The target is a bacterial response regulatory domain-containing protein.

Target sequence: MKTLVVDDEKKIADVLAQRLVLRGFDATPVYDGGTALSLLGKGSFDSMILDLRLPDIDGIEVLRKTLEAFPHMRVVILSGHANDQDFKTCLELGAIACFHKPGKISELQAALTQSSENKNASH

Starting binder sequence: QELLEEAFSELKELKIFLSRKPQLSKEERIEVLEKWNRIVQRYMKIKRKSPGSELTREVKKLLIEIDDLLDGFYDEEFFKSFSQ

Predicted starting complex, target first:
């Protein structure tokens, strides 16, 4: 699973990406919104972990642009500064989950792999 | 090969230590995580050189088990200790 980890705190992005790589993900850390959007346009990513506080672009706008271009992208929000309304907005925009930093690795991994066996709403 | 065997011995000792659920200070937890991240980085260098060995697969399984045991050590104080 090819995953983009977006956080301006380099150590957080690097550590989280390393922990995901250990678990078999193809995880890439990036440290601002502009680089994230550029890589999404060049690569074939399955998912993204997104911090809402970024130095250049509002993280909610990164989420909006990402899902406009890639409607099936699995986006998980991981933020230390978001309030409940920010998370509600992200879920309404199509984020699949929202977590407060530092997040639990098991919850992040579960959200990123998202069980497809739950999907069958009509039988 | 020799580095991978040394890593395996260290990992077994670390798993035993953590499995006893020791009471660690905040500073001790940060130190454990710093050591842990160095071990994982060393493993990544070894894996790049010898990607398919059976010992590499056993070490990877053990690394994941230990990282799961350490998940609760990753907190705001750990991350702030590097950048603030």

All structures and outcomes below are computed predictions, and real binding may differ.

## Design 1: position 79

The first design has isoleucine in place of Phe79, a residue of the binder's fourth helix that packs against the target's Ile12, Val15 and Pro102. Predicted affinity decreases sharply, and the starting binder remains the incumbent, the best design so far. Isoleucine touches Lys11 and Ile12 but no longer Val15 or Pro102, suggesting that a short, branched side chain cannot span this nonpolar patch as the ring does.

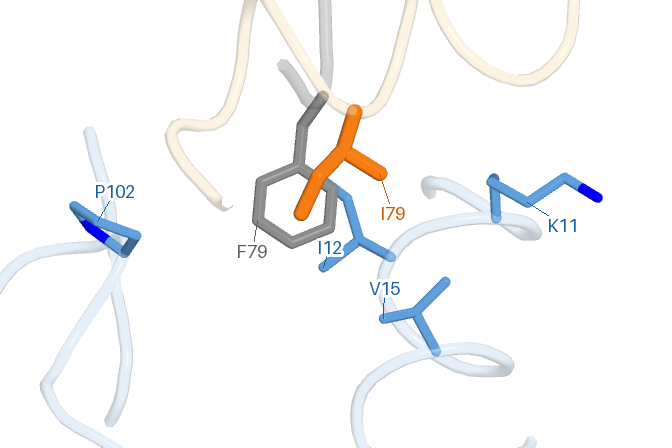
Isoleucine (orange) in place of Phe79 (gray), with target residues Lys11, Ile12, Val15 and Pro102 (blue). Only one of the repeated predictions is pictured each time, with dashes for its possible hydrogen bonds; only those that persist from model to model count as bonds in the text.

## Design 2: position 71

Alanine stands in place of Asp71, on the binder's third helix. The aspartate forms a salt bridge with the target's Arg19, rests against Lys104 and Ile105, and hydrogen-bonds to the Ile105 backbone. The mutation is predicted to destabilize the complex severely and is dropped. The model cannot place this binder reliably, plausibly because a methyl group supplies neither charge nor a hydrogen-bond acceptor.

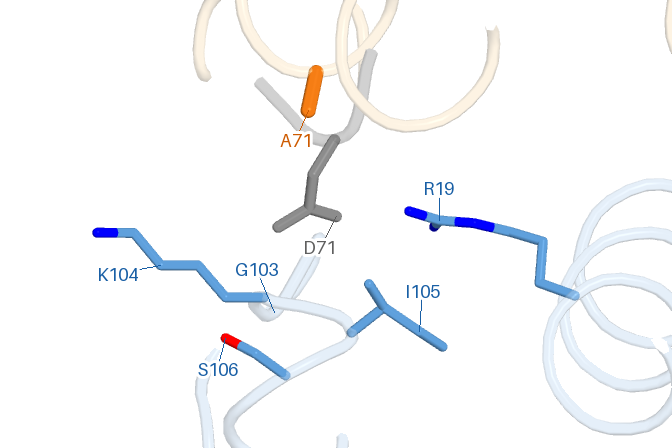
Alanine in place of Asp71, with the target's Arg19 and Gly103 through Ser106.

## Design 3: position 74

This design puts glutamate in place of Tyr74, a binder loop residue lying against the target's Val15 and Arg19. It underperforms badly in silico, and tyrosine stays. The binder shifts on the target, and the glutamate only grazes Pro102. Although an acid could in principle pair with Arg19, no such pair forms; the ring's broad surface is probably what matters here.

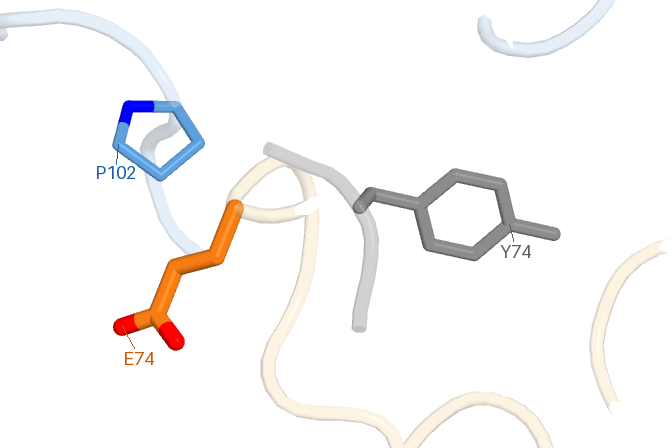
Glutamate in place of Tyr74, with the target's Pro102 and the old binder superposed on the new pose.

## Design 4: position 67

Here glutamine is in place of Asp67, which projects from the third helix, makes salt bridges with the target's Arg19 and Arg23, and packs against Leu22 and Arg23. By the model, the design is far less likely to bind, and it is set aside. No dependable binding arrangement emerges. Glutamine is longer and neutral, so it presumably cannot balance the neighboring arginines.

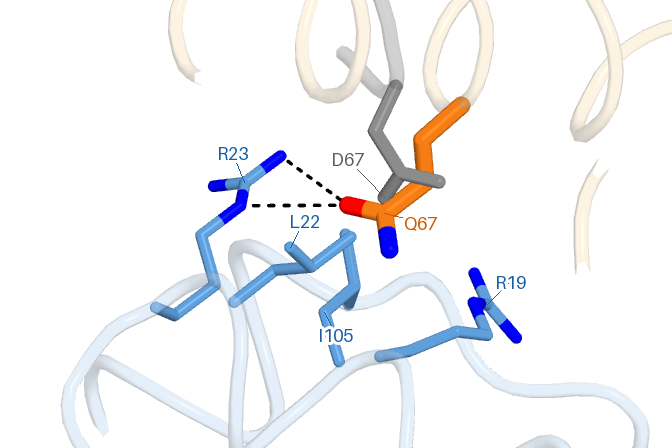
Glutamine in place of Asp67, with the target's Arg19, Leu22, Arg23 and Ile105.

## Design 5: position 40

On the binder's second helix, leucine goes in place of Val40, which contacts the target's Gln18. Predicted affinity increases, and this design becomes the incumbent. Leu40 reaches Leu22 as well as Gln18, and the binder's Trp36 settles against Arg19 and Leu22, although its Asn37 loses a hydrogen bond to Gln18. A longer nonpolar side chain probably fills the space between the helices better.

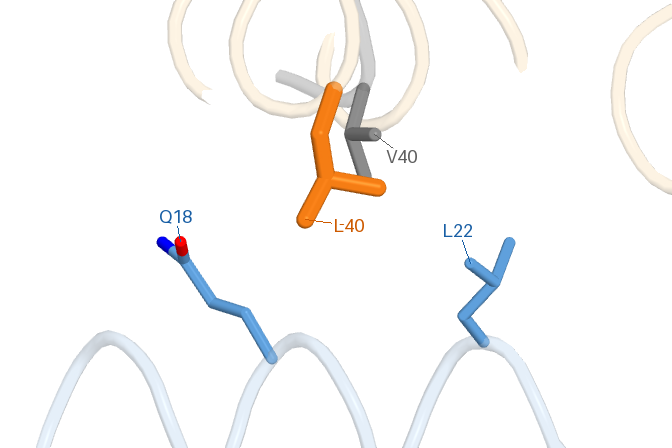
Leucine in place of Val40, with the target's Gln18 and Leu22.

## Design 6: position 82

Near the binder's C terminus, leucine is in place of Phe82. In the incumbent, this loop residue packs on the target's Val15 and hydrogen-bonds to Lys11 through the backbone. The mutation is predicted to be harmful and is not kept. The hydrogen bond survives, but leucine leans on Lys11 instead of Val15, so the likely cost is lost cover over a nonpolar surface.

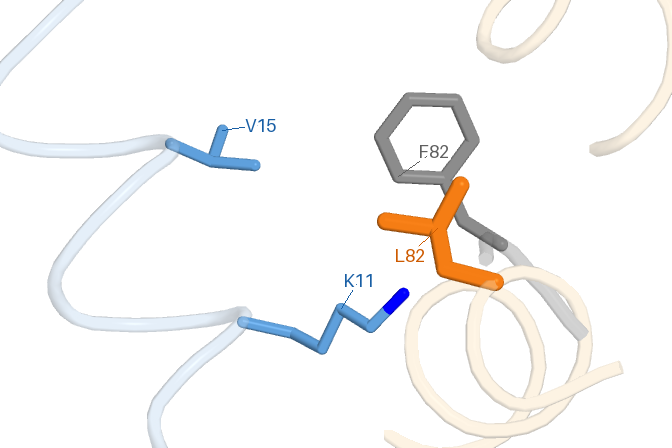
Leucine in place of Phe82, with the target's Lys11 and Val15.

## Design 7: position 41

This design has methionine in place of Gln41, a second-helix residue that only brushes the target's Gln18. The mutation is predicted to be harmless but brings no gain, so the incumbent is unchanged. Methionine makes equally marginal contact, suggesting that the position lies at the rim of the interface.

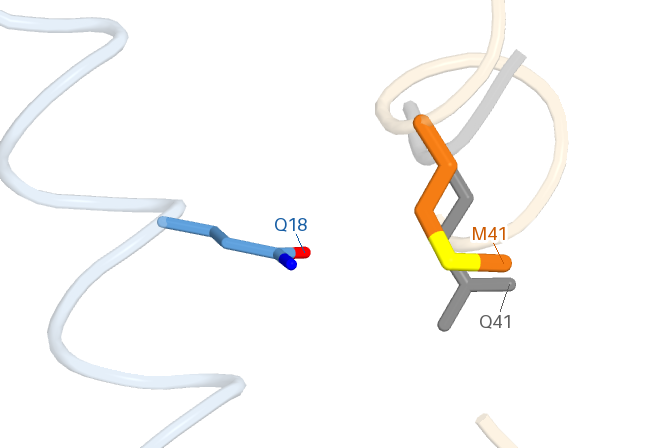
Methionine in place of Gln41, with the target's Gln18.

## Design 8: position 44

Leucine goes in place of Met44, which extends from the second helix to the target's Val21 and Leu22. The design outperforms the incumbent in silico and replaces it, carrying both Leu40 and Leu44 forward. Leu44 packs against Gln18 instead, while the binder's Tyr43 meets Leu22 and its Leu40 gains Arg19. The more compact side chain may let this helix seat better, though contacts are also lost, including that of the binder's Tyr74 with Val15.

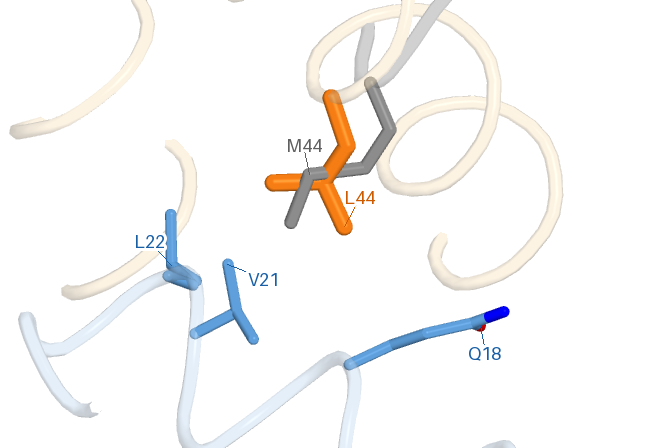
Leucine in place of Met44, with the target's Gln18, Val21 and Leu22.

## Design 9: position 74

Arginine stands in place of the binder's Tyr74, which now rests on the target's Arg19 and Pro102. The mutation is predicted to destabilize the complex strongly and is discarded. It brings a positive charge close to Arg19, and the binder's Phe79 loses Lys11 and Val15. Repulsion probably contributes, but since glutamate also fares poorly, loss of the ring is the simpler shared explanation.

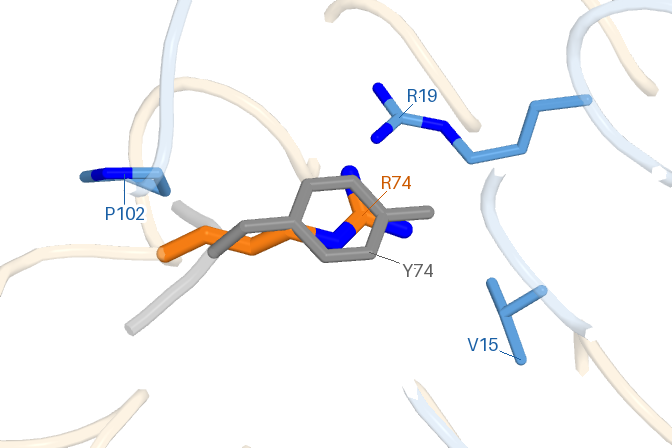
Arginine in place of Tyr74, with the target's Val15, Arg19 and Pro102.

## Design 10: position 81

In the binder's fourth helix, aspartate is in place of Ser81, which has no persistent contact with the target. Predicted affinity decreases, so serine is retained. Aspartate finds no steady partner either, and no direct contact explains the result. The effect may be indirect, since the adjacent Phe82 loses its hold on the target's Lys11 and Val15.

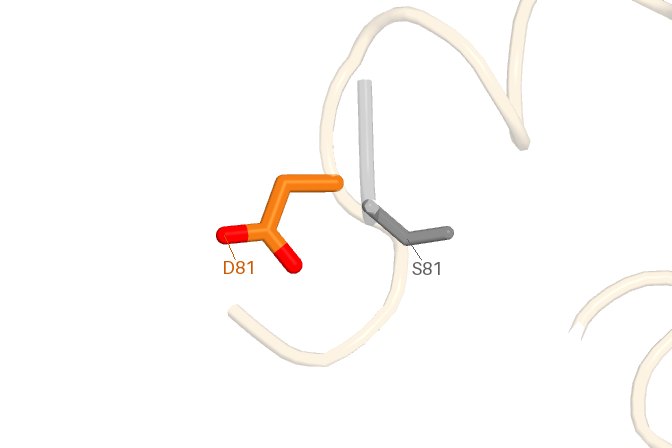
Aspartate in place of Ser81, with no target residue near enough to be drawn.

## Design 11: position 40

This design puts arginine in place of the binder's Leu40, which by now packs against the target's Gln18, Arg19 and Leu22. The model finds it much less likely to bind, and leucine stays. Arg40 touches and hydrogen-bonds to Gln18 but gives up Arg19 and Leu22. A positive side chain is probably ill suited to a site bordered by a leucine and another arginine, even with the added hydrogen bond.

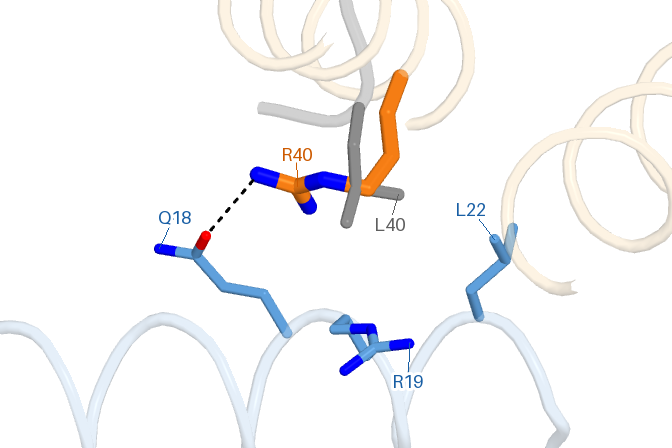
Arginine in place of Leu40, with the target's Gln18, Arg19 and Leu22.

## Design 12: position 43

Methionine goes in place of Tyr43, a second-helix residue lying against the target's Leu22. The design underperforms in silico and is not taken further. Methionine makes no lasting contact, and the binder's Trp36 slips off Arg19 and Leu22, although its Asn37 regains hydrogen bonding to Gln18. The rigid ring may help hold the nonpolar cluster around Leu22 together.

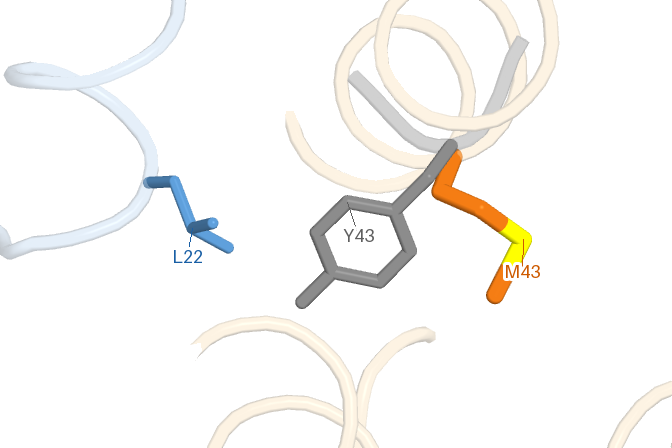
Methionine in place of Tyr43, with the target's Leu22.

## Design 13: position 67

Here tyrosine is in place of the binder's Asp67, still the salt-bridge partner of the target's Arg19 and Arg23. Predicted affinity decreases steeply, and the incumbent stands. As with glutamine, the model finds no placement it can trust. Both replacements are larger and uncharged, which points to a need for a compact acid, although size and charge are not tested separately.

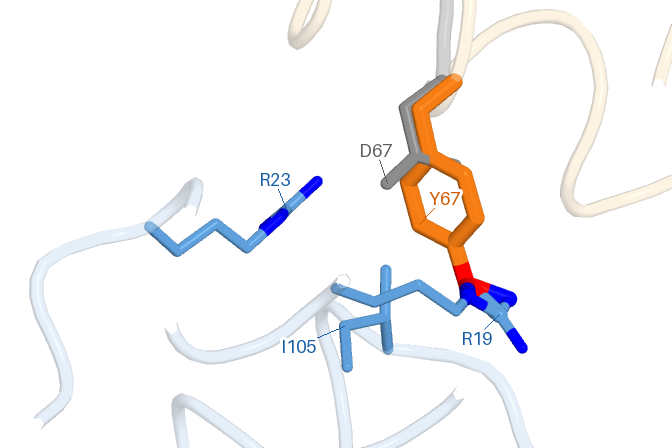
Tyrosine in place of Asp67, with the target's Arg19, Arg23 and Ile105.

## Design 14: position 71

Tryptophan stands in place of the binder's Asp71, which links the target's Arg19 to Lys104 and the Ile105 backbone. The mutation is predicted to be very harmful and is dropped. The modelled complex is too uncertain for contacts to be assigned. The bulky ring may crowd the site, but alanine fares poorly too, so the missing carboxylate is the likelier common cause.

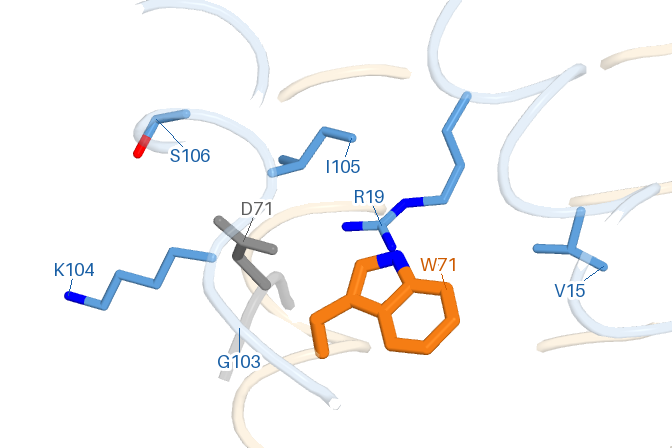
Tryptophan in place of Asp71, with the target's Val15, Arg19 and Gly103 through Ser106.

## Design 15: position 44

This design has tyrosine in place of the binder's Leu44, which contacts the target's Gln18. It is less likely to bind, by the model, and leucine is kept. Tyr44 packs on Gln18 and Val21 and hydrogen-bonds to the backbone of Gln18 and Leu22. However, the binder's Leu40 loses Arg19 and its Tyr43 loses Leu22, the very contacts that appeared with Leu44. Like methionine, the longer side chain may keep its neighbors from settling.

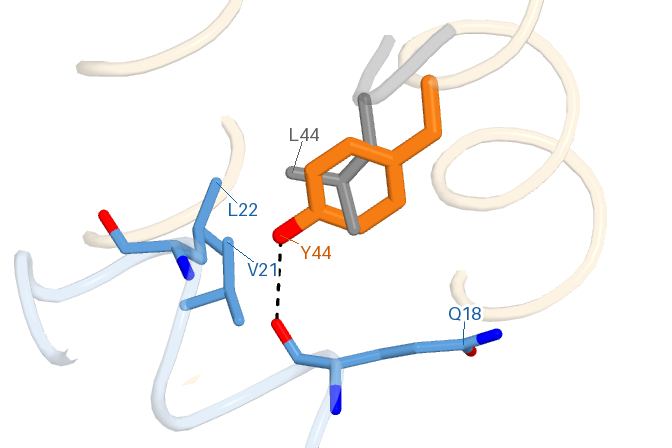
Tyrosine in place of Leu44, with the target's Gln18, Val21 and Leu22.

## Design 16: position 40

Methionine goes in place of the binder's Leu40, which sits against the target's Gln18, Arg19 and Leu22. Predicted affinity is essentially unchanged, and the incumbent stays. Met40 retains only Gln18, while the binder's Gln41 gains contact with Gln18 and its Asp67 packs on Arg23. The position seems to favor a nonpolar side chain longer than valine, without requiring leucine's exact contacts.

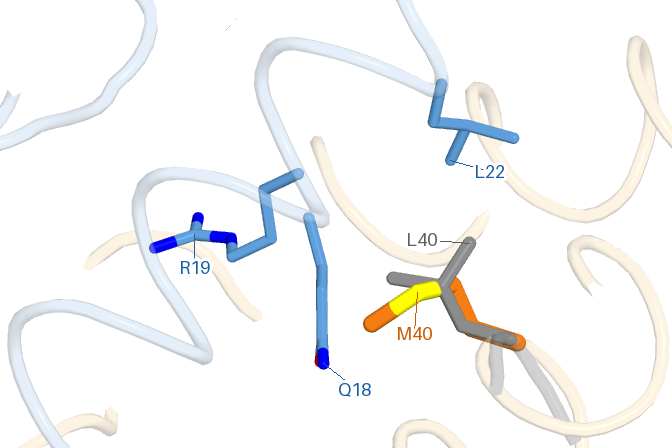
Methionine in place of Leu40, with the target's Gln18, Arg19 and Leu22.

## Design 17: position 71

Asparagine is in place of the binder's Asp71, the partner of the target's Arg19, Lys104 and Ile105. The design underperforms by a wide margin in silico and is set aside. Asparagine preserves the packing on Lys104 and Ile105 and the hydrogen bond to the Ile105 backbone, but not the salt bridge with Arg19. Because the side chains are nearly identical in shape, this is the clearest sign that the charge itself matters.

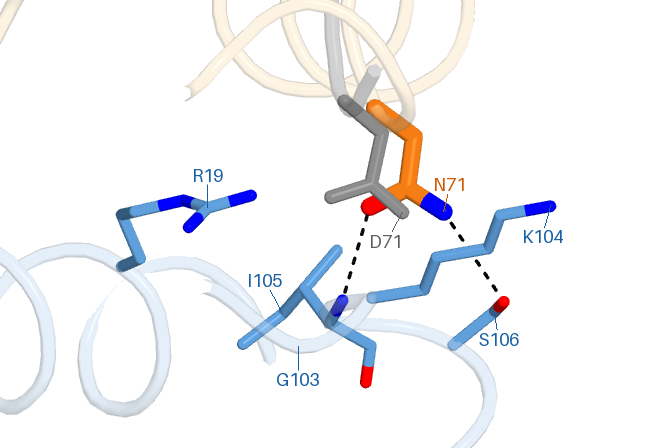
Asparagine in place of Asp71, with the target's Arg19 and Gly103 through Ser106.

## Design 18: position 41

Here tyrosine stands in place of the binder's Gln41, which skims the target's Gln18. The design performs on a par with the incumbent in silico and is not adopted. Tyrosine also makes only glancing contact, and a new hydrogen bond from the binder's Gln84 to Gln18 brings no evident benefit. As with methionine, the side chain appears too peripheral to matter much.

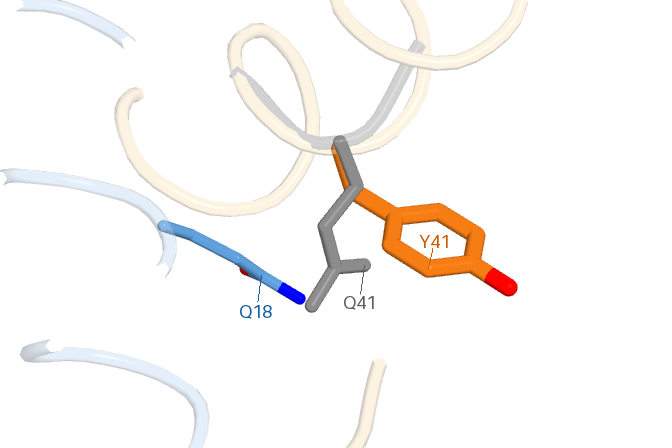
Tyrosine in place of Gln41, with the target's Gln18.

## Design 19: position 64

On the binder's third helix, aspartate goes in place of Ile64, which packs against the target's Leu22 and Arg23. The mutation is predicted to destabilize the complex greatly and is discarded. Aspartate forms no salt bridge with Arg23 and scarcely reaches Leu22, which the binder's Tyr43 also loses. Despite the nearby arginine, this position probably serves to cover nonpolar surface.

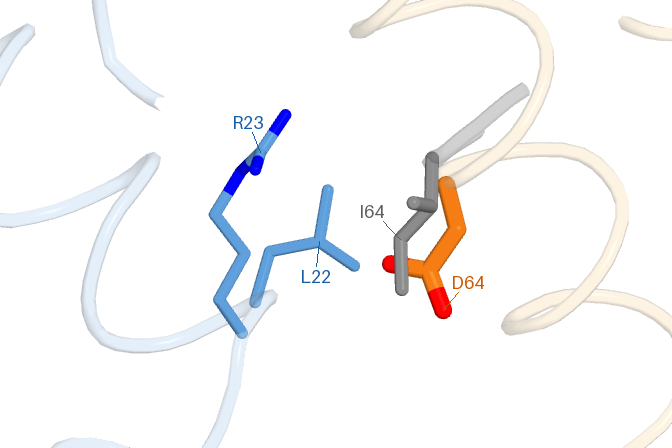
Aspartate in place of Ile64, with the target's Leu22 and Arg23.

## Overall result

The best binder is design 8, with leucine in place of both Val40 and Met44. It far outperforms the starting binder in silico, and its interface is modelled with confidence.

Final binder sequence: QELLEEAFSELKELKIFLSRKPQLSKEERIEVLEKWNRILQRYLKIKRKSPGSELTREVKKLLIEIDDLLDGFYDEEFFKSFSQ

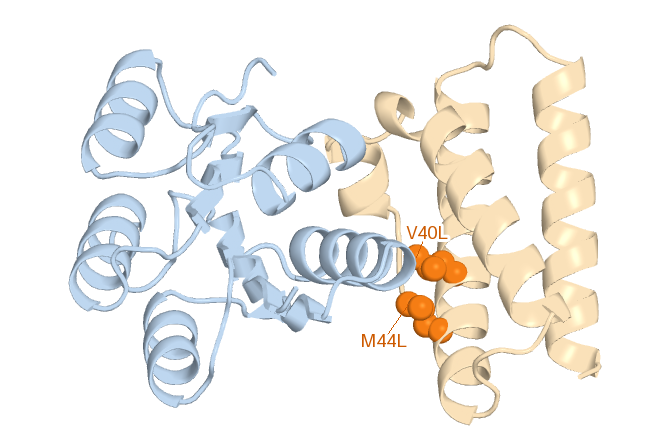
The final complex, with the target in pale blue, the binder in pale orange and the side chains that differ from the start as orange spheres.

The predictions favor a binder that meets the target's Arg19 and Arg23 with short acidic side chains. Asp67 pairs with both, and Asp71 engages Arg19 and the Ile105 backbone; every replacement tried at either position carries a large predicted cost. The binder's Asp68 also pairs with Arg23 but is untested.

Along the target's Gln18 and Leu22, the model favors nonpolar packing: leucine or methionine at binder position 40, leucine at 44, tyrosine at 43 and isoleucine at 64, alongside the untested Trp36 and Leu63. Aromatic rings are preferred at 74, against Arg19 and Pro102, and at 79 and 82, over the patch formed by Lys11, Ile12 and Val15. Position 41 tolerates both substitutions tried.

The predictions argue against neutralizing Asp67 or Asp71, giving up the aromatic rings, and enlarging position 44. They also disfavor arginine at 40, either charge at 74, and aspartate at 64 or 81. A nearby target arginine is not enough to make an acid useful, and added hydrogen bonds do not appear to repay disturbed packing.